Student: Which surface of the target does this nanobody cover? The target is a transposase from Bacteroidota, possibly a single domain of it.

Target sequence: MKNLHDTLIEITKLTTRIETNYPELYLYLDETPMTIPANNHPDIGIKAMKDYLETLKQLLKHHIETYKNKG

Starting nanobody: QVQLQESGGGLVQAGGSLRLSCAASGTDFRINMMGWYRQAPGKEREFVAAIINHVLKIYADSVKGRFTISRDNAKNTVYLQMNSLKPEDTAVYYCAVGIIDLETDTPPEYWGQGTQVTVSS

Modelled complex:
């Protein structure tokens, strides 16, 4: 029983890390709510969550690269 | 030991509104993830909404536009405003919280006792 709940945990950990270490990025995340589809087919809600997690990782990566390069 | 107290459930006519509350106590840690699940008779528990660190709100597609999750910044209390209720929303609604310890990958998971929401047609 690890699907949706485990992905939410990973998102929570990453957003907490971003809040602590990259507050400018955290403020941006406040303005981008995500909707998770609830349906009877497995994994669509989980897929949306995993896509969001990957988006967070890419946003953080690009933020760090921009911060490092532009000071 | 986190204790969760749900309130606000009840009987309401279709099209009506209810506001659920869940207060978390028994911890000094900031609670980073709070949310709501629901379970109708004979069905599996399903996700309704979550709020992560005040900045991320996640809704099941079936409730988007009708339900709003929020939390008190100074308290570990989460709310679910439910508008335009339908008979399909009839279920026991469970508060759920997670506490993220940055030193571990597996934060505790806590559930409330549930509050009954019944929407009559």
């Amino acid at each position: 029983m690890k699907n949706l709940h485990d992905t939410l945990i990973e998102i929570t950990k990453l957003t907490t890390r971003i809040e602590t270490n990259y507050p400018e990025l955290y403020l941006y995340l406040d303005e981008t709510p995500m909707t998770i589809p609830a349906n009877n087919h497995p994994d669509i809600g989980i897929k949306a969550m995993k896509d969001y997690l990957e988006t967070l990782k890419q946003l953080l990566k690009h933020h760090i690269e921009t911060y490092k390069n532009k000071g | 030991q986190v204790q969760l107290q749900e309130s606000g459930g009840g009987l309401v006519q279709a099209g009506g509104s209810l506001r659920l509350s869940c207060a978390a106590s028994g911890t000094d840690f900031r609670i980073n993830m709070m949310g709501w699940y629901r379970q109708a008779p004979g069905k599996e528990r399903e996700f309704v909404a979550a709020i992560i660190n005040h900045v991320l709100k996640i809704y099941a597609d079936s409730v988007k536009g009708r339900f709003t999750i929020s939390r008190d910044n100074a308290k570990n209390t989460v709310y679910l405003q439910m508008n335009s209720l339908k008979p399909e929303d009839t279920a026991v609604y469970y508060c759920a919280v997670g506490i993220i310890d940055l030193e571990t990958d597996t934060p505790p998971e806590y559930w409330g006792q549930g509050t009954q929401v019944t929407v009559s047609s």

Tutor: The site takes in a helical face, a short strand and nearby loops. Every structure here is a prediction, and every binding outcome is inferred from those structures, never measured. Numbering runs sequentially along each chain, without an antibody scheme. Each variant is built from and compared with the best design so far, the incumbent. That begins as the starting nanobody, which has no reliable placement on the target.

Student: After mutating binder methionine 33 to glycine in CDR1 and lysine 57 to proline in CDR2, does it bind more or less avidly?

Tutor: Less avidly, the prediction suggests, so we keep the start. Neither design docks convincingly, so contacts cannot explain this. Glycine removes a side chain and proline a backbone hydrogen-bond donor, and either might matter.

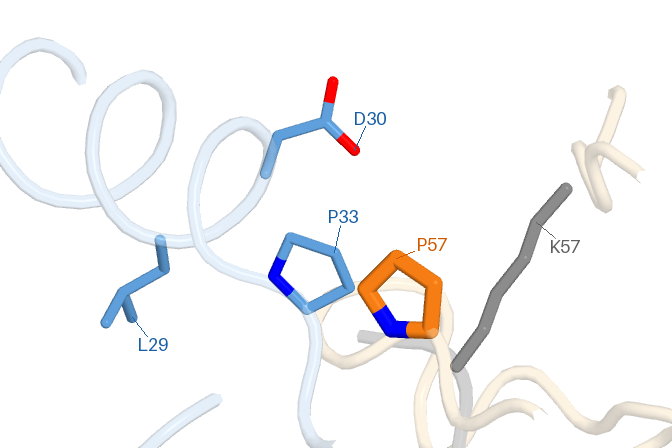
Lysine 57 to proline, with the old side chain gray, the new one orange, and target Leu29, Asp30 and Pro33 blue. The close-ups each come from a single predicted structure, whose polar contacts are dashed; the discussion ignores those that don't recur across predictions.

Student: Might a variant with valine 55 to isoleucine in CDR2 and proline 107 to phenylalanine in CDR3 bind more poorly?

Tutor: No; it is predicted to bind better, and becomes the incumbent. A credible complex appears, with binder Ile55 against target Thr15 and Tyr26, and binder Phe107 against target Ile9 and Thr12. The added nonpolar surface plausibly helps seat both loops, though neither mutation can be credited alone.

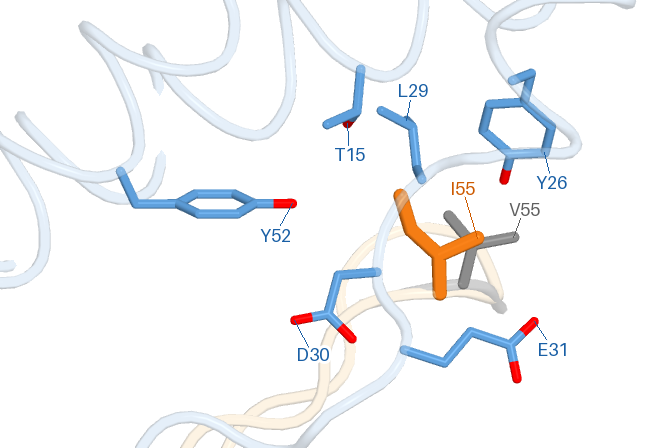
Valine 55 to isoleucine, with target Thr15, Tyr26, Leu29 and Asp30.

Student: If we introduce asparagine 53 to tryptophan and leucine 56 to glycine, both in CDR2, should we expect improvement?

Tutor: No, expect a large decline. In the incumbent, Asn53 hydrogen-bonds to target Thr15 and Thr16, while Leu56 rests on target Tyr52. The variant has no dependable docking. A bulky ring may not fit the polar spot, and glycine gives up leucine's packing, but the effects cannot be separated.

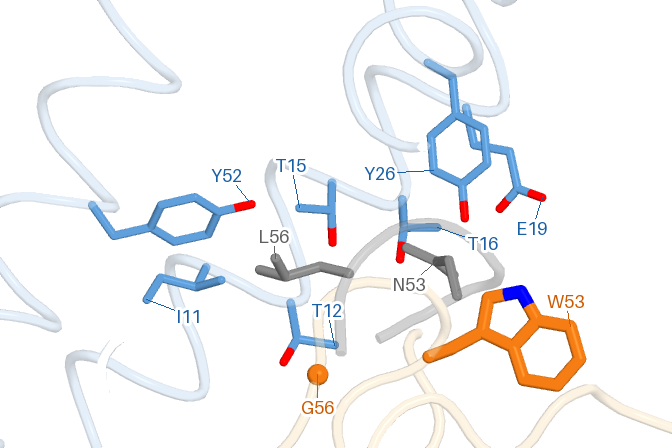
Asparagine 53 to tryptophan and leucine 56 to glycine, with target Thr15, Thr16 and Tyr52.

Student: After asparagine 53 to glutamate alone, is binding more or less avid?

Tutor: Less avid, by prediction. Binder Glu53 keeps the hydrogen bond to target Thr16 but now only touches Thr15, and brings its negative charge near target Glu19. Repulsion and the lost bond may outweigh a new backbone hydrogen bond with target Tyr26 and new contact between binder Lys57 and target Pro33.

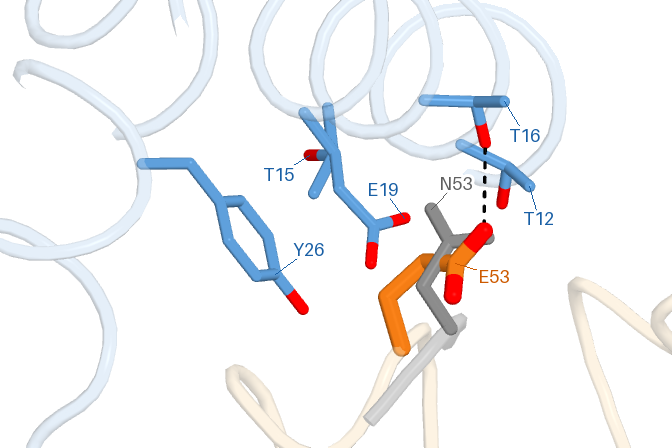
Asparagine 53 to glutamate, with target Thr15, Thr16, Glu19 and Tyr26.

Student: Might tyrosine 59 to leucine, in CDR2, make binding poorer?

Tutor: No; predicted binding is similar, and the incumbent stays. Leucine loses the tyrosine's contact with target Pro33 but preserves the main-chain hydrogen bonds with target Met34 and Ile36. This position seems to work largely by pairing its backbone with the target's strand, which needs no ring.

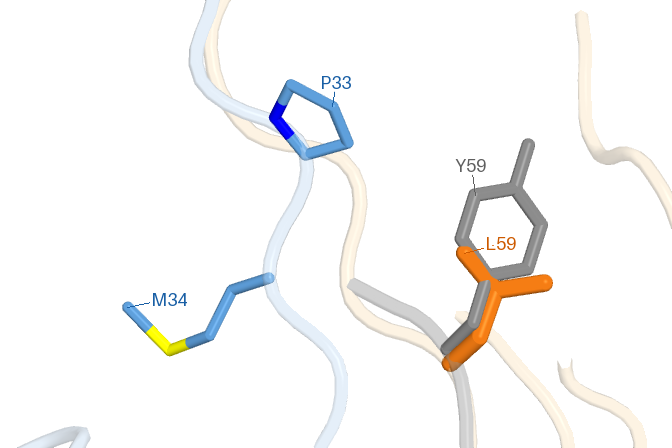
Tyrosine 59 to leucine, with target Pro33 and Met34.

Student: With asparagine 32 to tyrosine in CDR1 and phenylalanine 107 to serine, should we expect the binder to improve?

Tutor: No, expect a decline. Binder Asn32 hydrogen-bonds to target Thr16, and Phe107 covers target Ile9 and Thr12; with both replaced, the placement becomes uncertain. Serine may be too small and polar for that patch, or tyrosine too large beside Thr16.

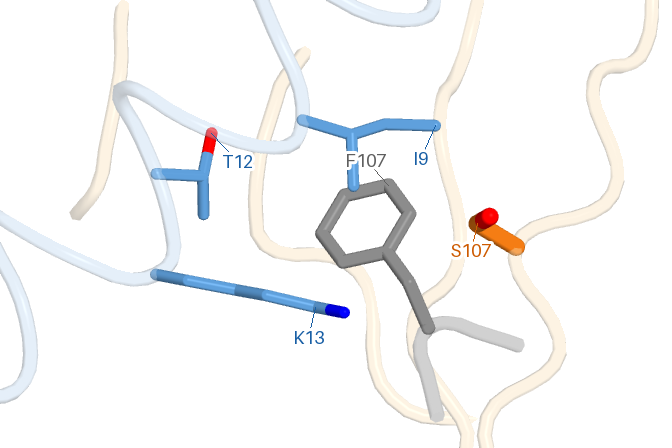
Phenylalanine 107 to serine, with target Ile9, Thr12 and Lys13.

Student: After arginine 30 to glutamate in CDR1, together with leucine 56 to glycine, does it bind more or less avidly?

Tutor: Less avidly, as modelled, and without a trustworthy complex. The incumbent's Arg30 forms a salt bridge with target Glu19, which glutamate cannot reproduce. Glycine also removes the side chain lying against target Tyr52, so either loss could be responsible.

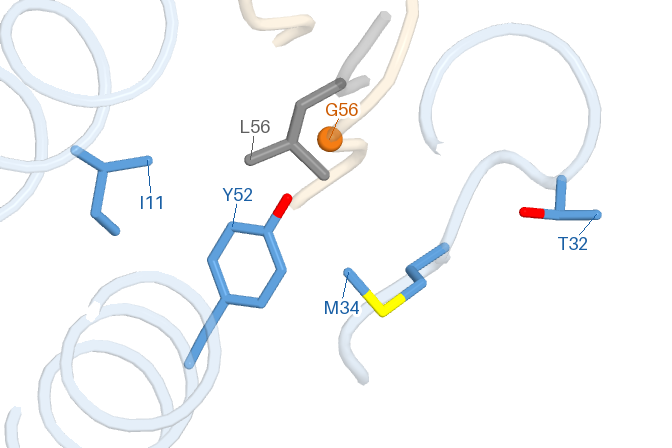
Leucine 56 to glycine, with target Ile11, Met34 and Tyr52.

Student: Might the isoleucine 52 to tyrosine variant, in CDR2, bind more poorly?

Tutor: Yes, poorer binding is expected. Binder Ile52 nestles against target Ile11 and Thr12 on the helix, whereas the variant finds no convincing position. The larger ring probably fits badly there.

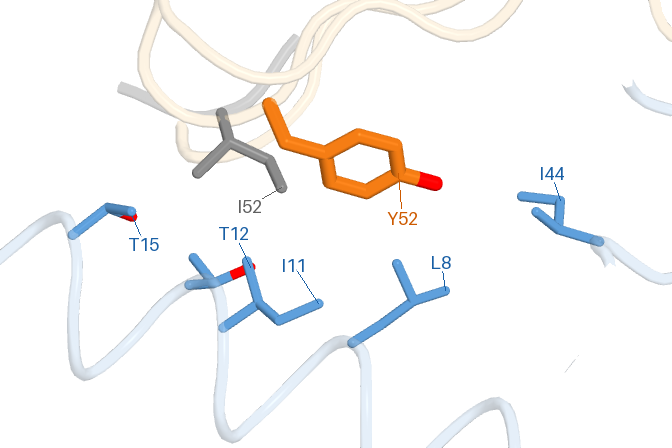
Isoleucine 52 to tyrosine, with target Leu8, Ile11, Thr12 and Thr15.

Student: If we change isoleucine 52 to glutamine, should we expect improvement?

Tutor: No, expect a decline, again with uncertain docking. Glutamine is slimmer than tyrosine but polar, so bulk alone seems an incomplete explanation. Together, these variants suggest that target Ile11 and Thr12 prefer a compact, nonpolar partner.

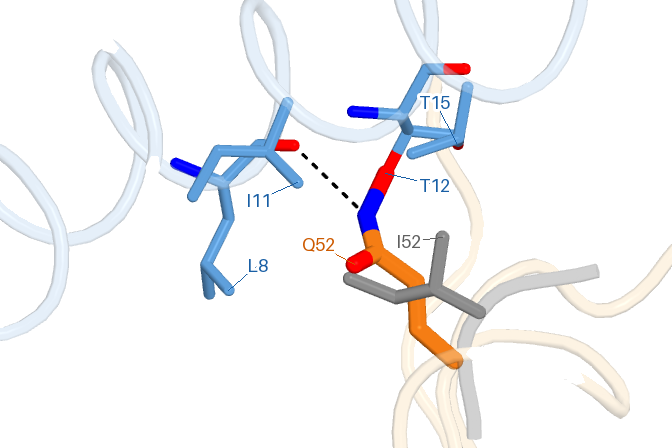
Isoleucine 52 to glutamine, with target Leu8, Ile11, Thr12 and Thr15.

Student: After isoleucine 52 to tyrosine plus isoleucine 55 to tyrosine, is binding more or less avid?

Tutor: Far less avid, the prediction says. No reliable arrangement replaces the packing of binder Ile52 on target Ile11 and Thr12, or of binder Ile55 on target Thr15 and Tyr26. The drop exceeds that for tyrosine at 52 alone, suggesting that the second ring adds crowding.

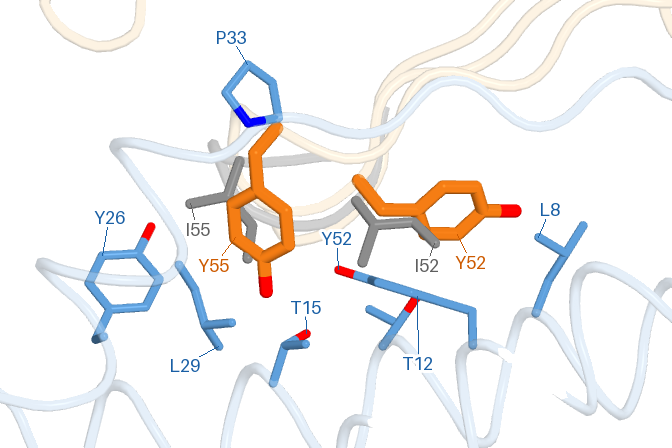
Isoleucines 52 and 55 to tyrosine, with target Thr12, Thr15 and Tyr26.

Student: Might isoleucine 100 to valine, in CDR3, be expected to weaken binding?

Tutor: No; it is predicted to bind far better, and becomes the incumbent. Both side chains touch target Thr12, Lys13 and Thr16, so local contacts do not explain the gain. Elsewhere, binder Ile55 and Lys57 gain main-chain hydrogen bonds with target Met34 and Ile36, respectively. Binder Asn32 settles against target Thr16, while binder Asp61 leaves target Pro37. Trimming one carbon may let the whole nanobody sit better against the strand.

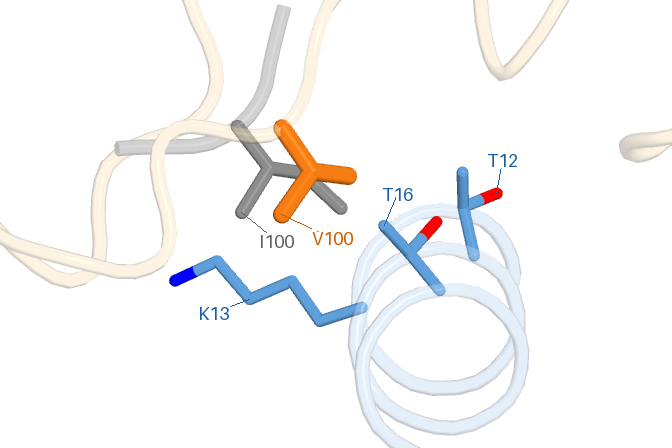
Isoleucine 100 to valine, with target Thr12, Lys13 and Thr16.

Student: If we introduce asparagine 32 to aspartate and return isoleucine 55 to valine, should we expect improvement?

Tutor: Yes, improvement is expected, and both mutations carry forward. Binder Asp32 keeps the hydrogen bond and packing with target Thr16, despite lying near the like-charged Glu19. Binder Val55 gives up target Thr15 but retains Tyr26, Leu29, Asp30 and the backbone pairing with Met34.

Binder Met33 and Ile52 gain contact with target Thr12 and Thr15, respectively, and framework Phe47 gains a backbone hydrogen bond to target Asn40. Against that, binder Asn53 loses its bonds to target Thr15 and Thr16, and binder Ile58 leaves target Ala38. The benefit may lie in this overall resettling; neither mutation is isolated.

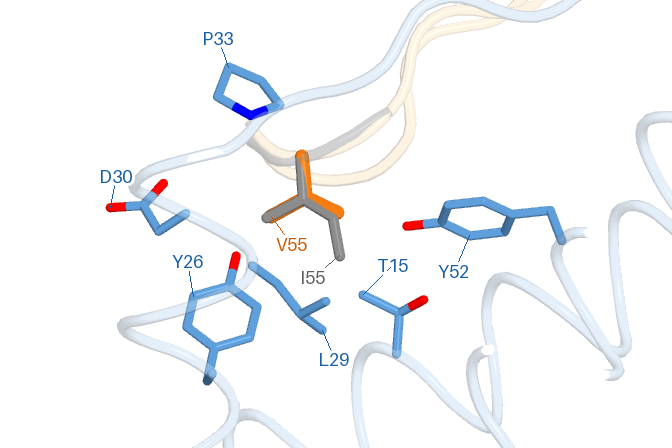
Isoleucine 55 to valine, with target Thr15, Tyr26, Leu29 and Asp30.

Student: After aspartate 32 to histidine, does it bind more or less avidly?

Tutor: Less avidly, it seems from the prediction. Histidine removes the like charge near target Glu19 and still touches Thr16, but no longer hydrogen-bonds to it. The contacts just gained by binder Met33, Phe47 and Ile52 disappear, although Asn53 regains its bond to target Thr15. A small hydrogen-bonding side chain appears to matter more here than charge.

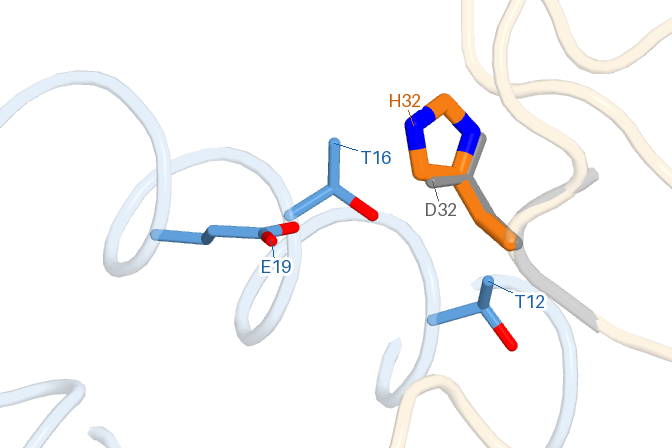
Aspartate 32 to histidine, with target Thr12, Thr16 and Glu19.

Student: Might histidine 54 to glutamate, in CDR2, give poorer binding?

Tutor: No; binding is expected to be similar, so the incumbent stands. Binder His54 only grazes target Tyr26, Asp30 and Pro33. Glutamate sits near the negative Asp30 at no evident cost, perhaps because this position is peripheral and water screens the charges.

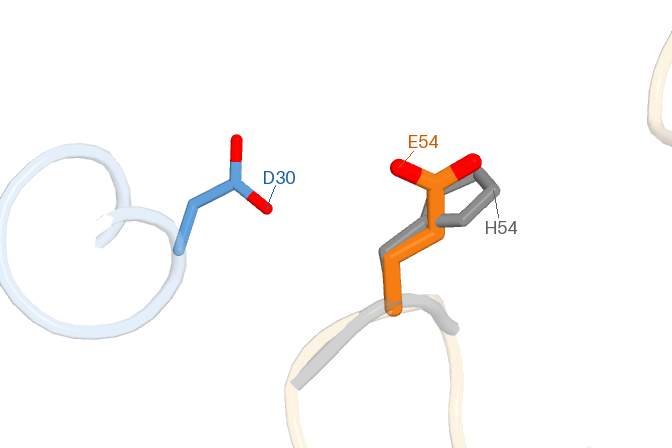
Histidine 54 to glutamate, with target Asp30.

Student: If we introduce tyrosine 59 to glutamate, should we expect the binder to improve?

Tutor: No, expect a decline. Glutamate still touches target Thr35 and adds a hydrogen bond to it, but the backbone pairing shifts from target Ile36 and Ala38 to Met34 and Ile36. Binder Phe47 trades its bond to target Asn40 for packing on Ile36, and binder Asn53 switches from target Glu19 to Thr16. Binder Glu46 gains a bond to target Asn39, while Val55 loses target Asp30. Since leucine is tolerated in an earlier incumbent, the charge is a likelier cause than the missing ring.

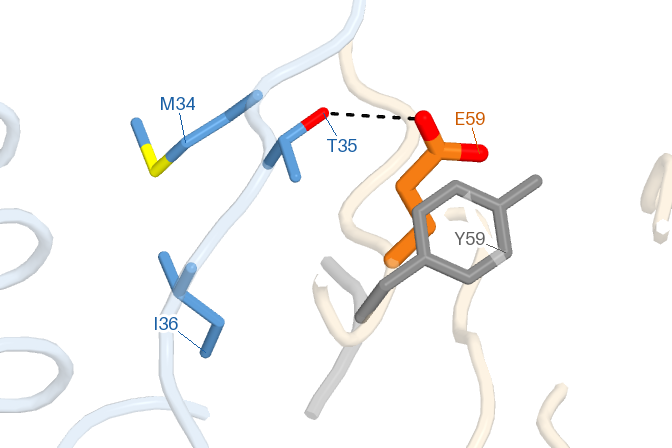
Tyrosine 59 to glutamate, with target Met34, Thr35 and Ile36.

Student: After leucine 56 to isoleucine, is binding more or less avid?

Tutor: Far less avid, as computed. Binder Leu56 reaches target Met34, Ile36 and Tyr52; isoleucine keeps Tyr52 but exchanges the strand residues for Thr15. Neighbouring Val55 loses its backbone bond with target Met34 and its contact with Asp30, and binder Phe47 loses its bond to target Asn40. New contacts from binder Glu46, Phe47 and Asn53 apparently do not compensate. Isoleucine branches closer to the backbone, which may disturb the strand pairing despite its equal size.

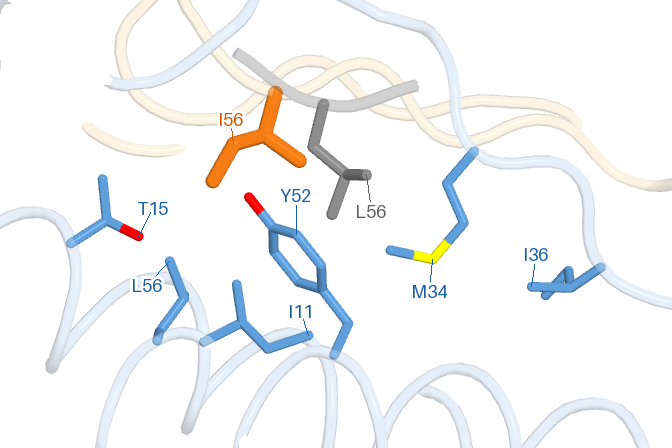
Leucine 56 to isoleucine, with target Thr15, Met34, Ile36 and Tyr52.

Student: Might valine 55 to phenylalanine, with leucine 102 to glycine in CDR3, bind more poorly?

Tutor: Yes, much poorer binding is expected. Binder Phe55 keeps target Tyr26 and Leu29 but loses Asp30 and the backbone bond with Met34. Binder Leu102 lies across target Thr16, Arg17 and Thr20, where glycine makes no lasting contact. Binder Phe47 loses its bond to target Asn40 and Ala50 its contact with target Leu8, although Asn53 bonds to target Thr15 and Asp32 no longer sits near target Glu19. Both helix and strand seem less well held, but the blame cannot be divided.

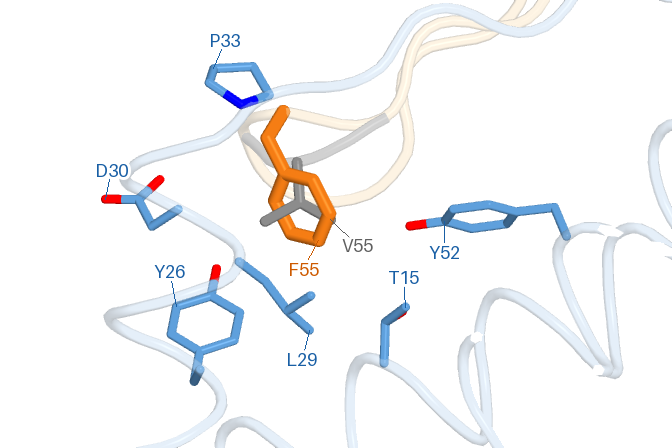
Valine 55 to phenylalanine, with target Tyr26, Leu29 and Asp30.

Student: Which design comes out best overall?

Tutor: The one carrying asparagine 32 to aspartate, isoleucine 100 to valine and proline 107 to phenylalanine, with position 55 back at valine. It is predicted to bind far better than the start, through a confidently modelled interface.

Final sequence: QVQLQESGGGLVQAGGSLRLSCAASGTDFRIDMMGWYRQAPGKEREFVAAIINHVLKIYADSVKGRFTISRDNAKNTVYLQMNSLKPEDTAVYYCAVGIVDLETDTFPEYWGQGTQVTVSS

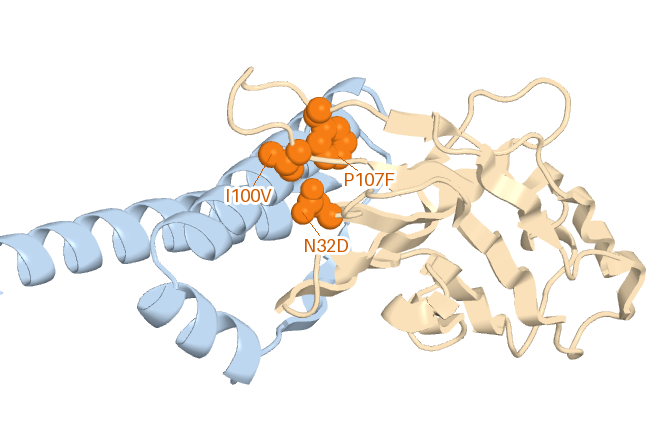
The whole final complex, with the target pale blue, the binder pale orange and the side chains that differ from the start as orange spheres.

Student: So what does this target want from a binder?

Tutor: The predictions favor holding its helix and strand together. Along the helix, they favor well-fitted nonpolar side chains: binder Ile52 against target Leu8, Ile11, Thr12 and Thr15, and a small valine at 100. Binder Phe107 and Leu102 extend that packing, though their evidence comes from paired mutations. Small polar residues suit binder positions 32 and 53, hydrogen-bonding around target Thr16 and Glu19.

Along the strand, they favor backbone pairing from binder Val55, Lys57 and Tyr59 to target Met34, Ile36 and Ala38, with leucine at 56 reaching target Tyr52. Binder position 59 can accept leucine, and 54 glutamate.

They disfavor bulky or polar replacements at binder position 52, glutamate at 53 or 59, histidine at 32 and isoleucine at 56. Less certainly, they disfavor aromatic rings at 55 and glycine at 56 or 102.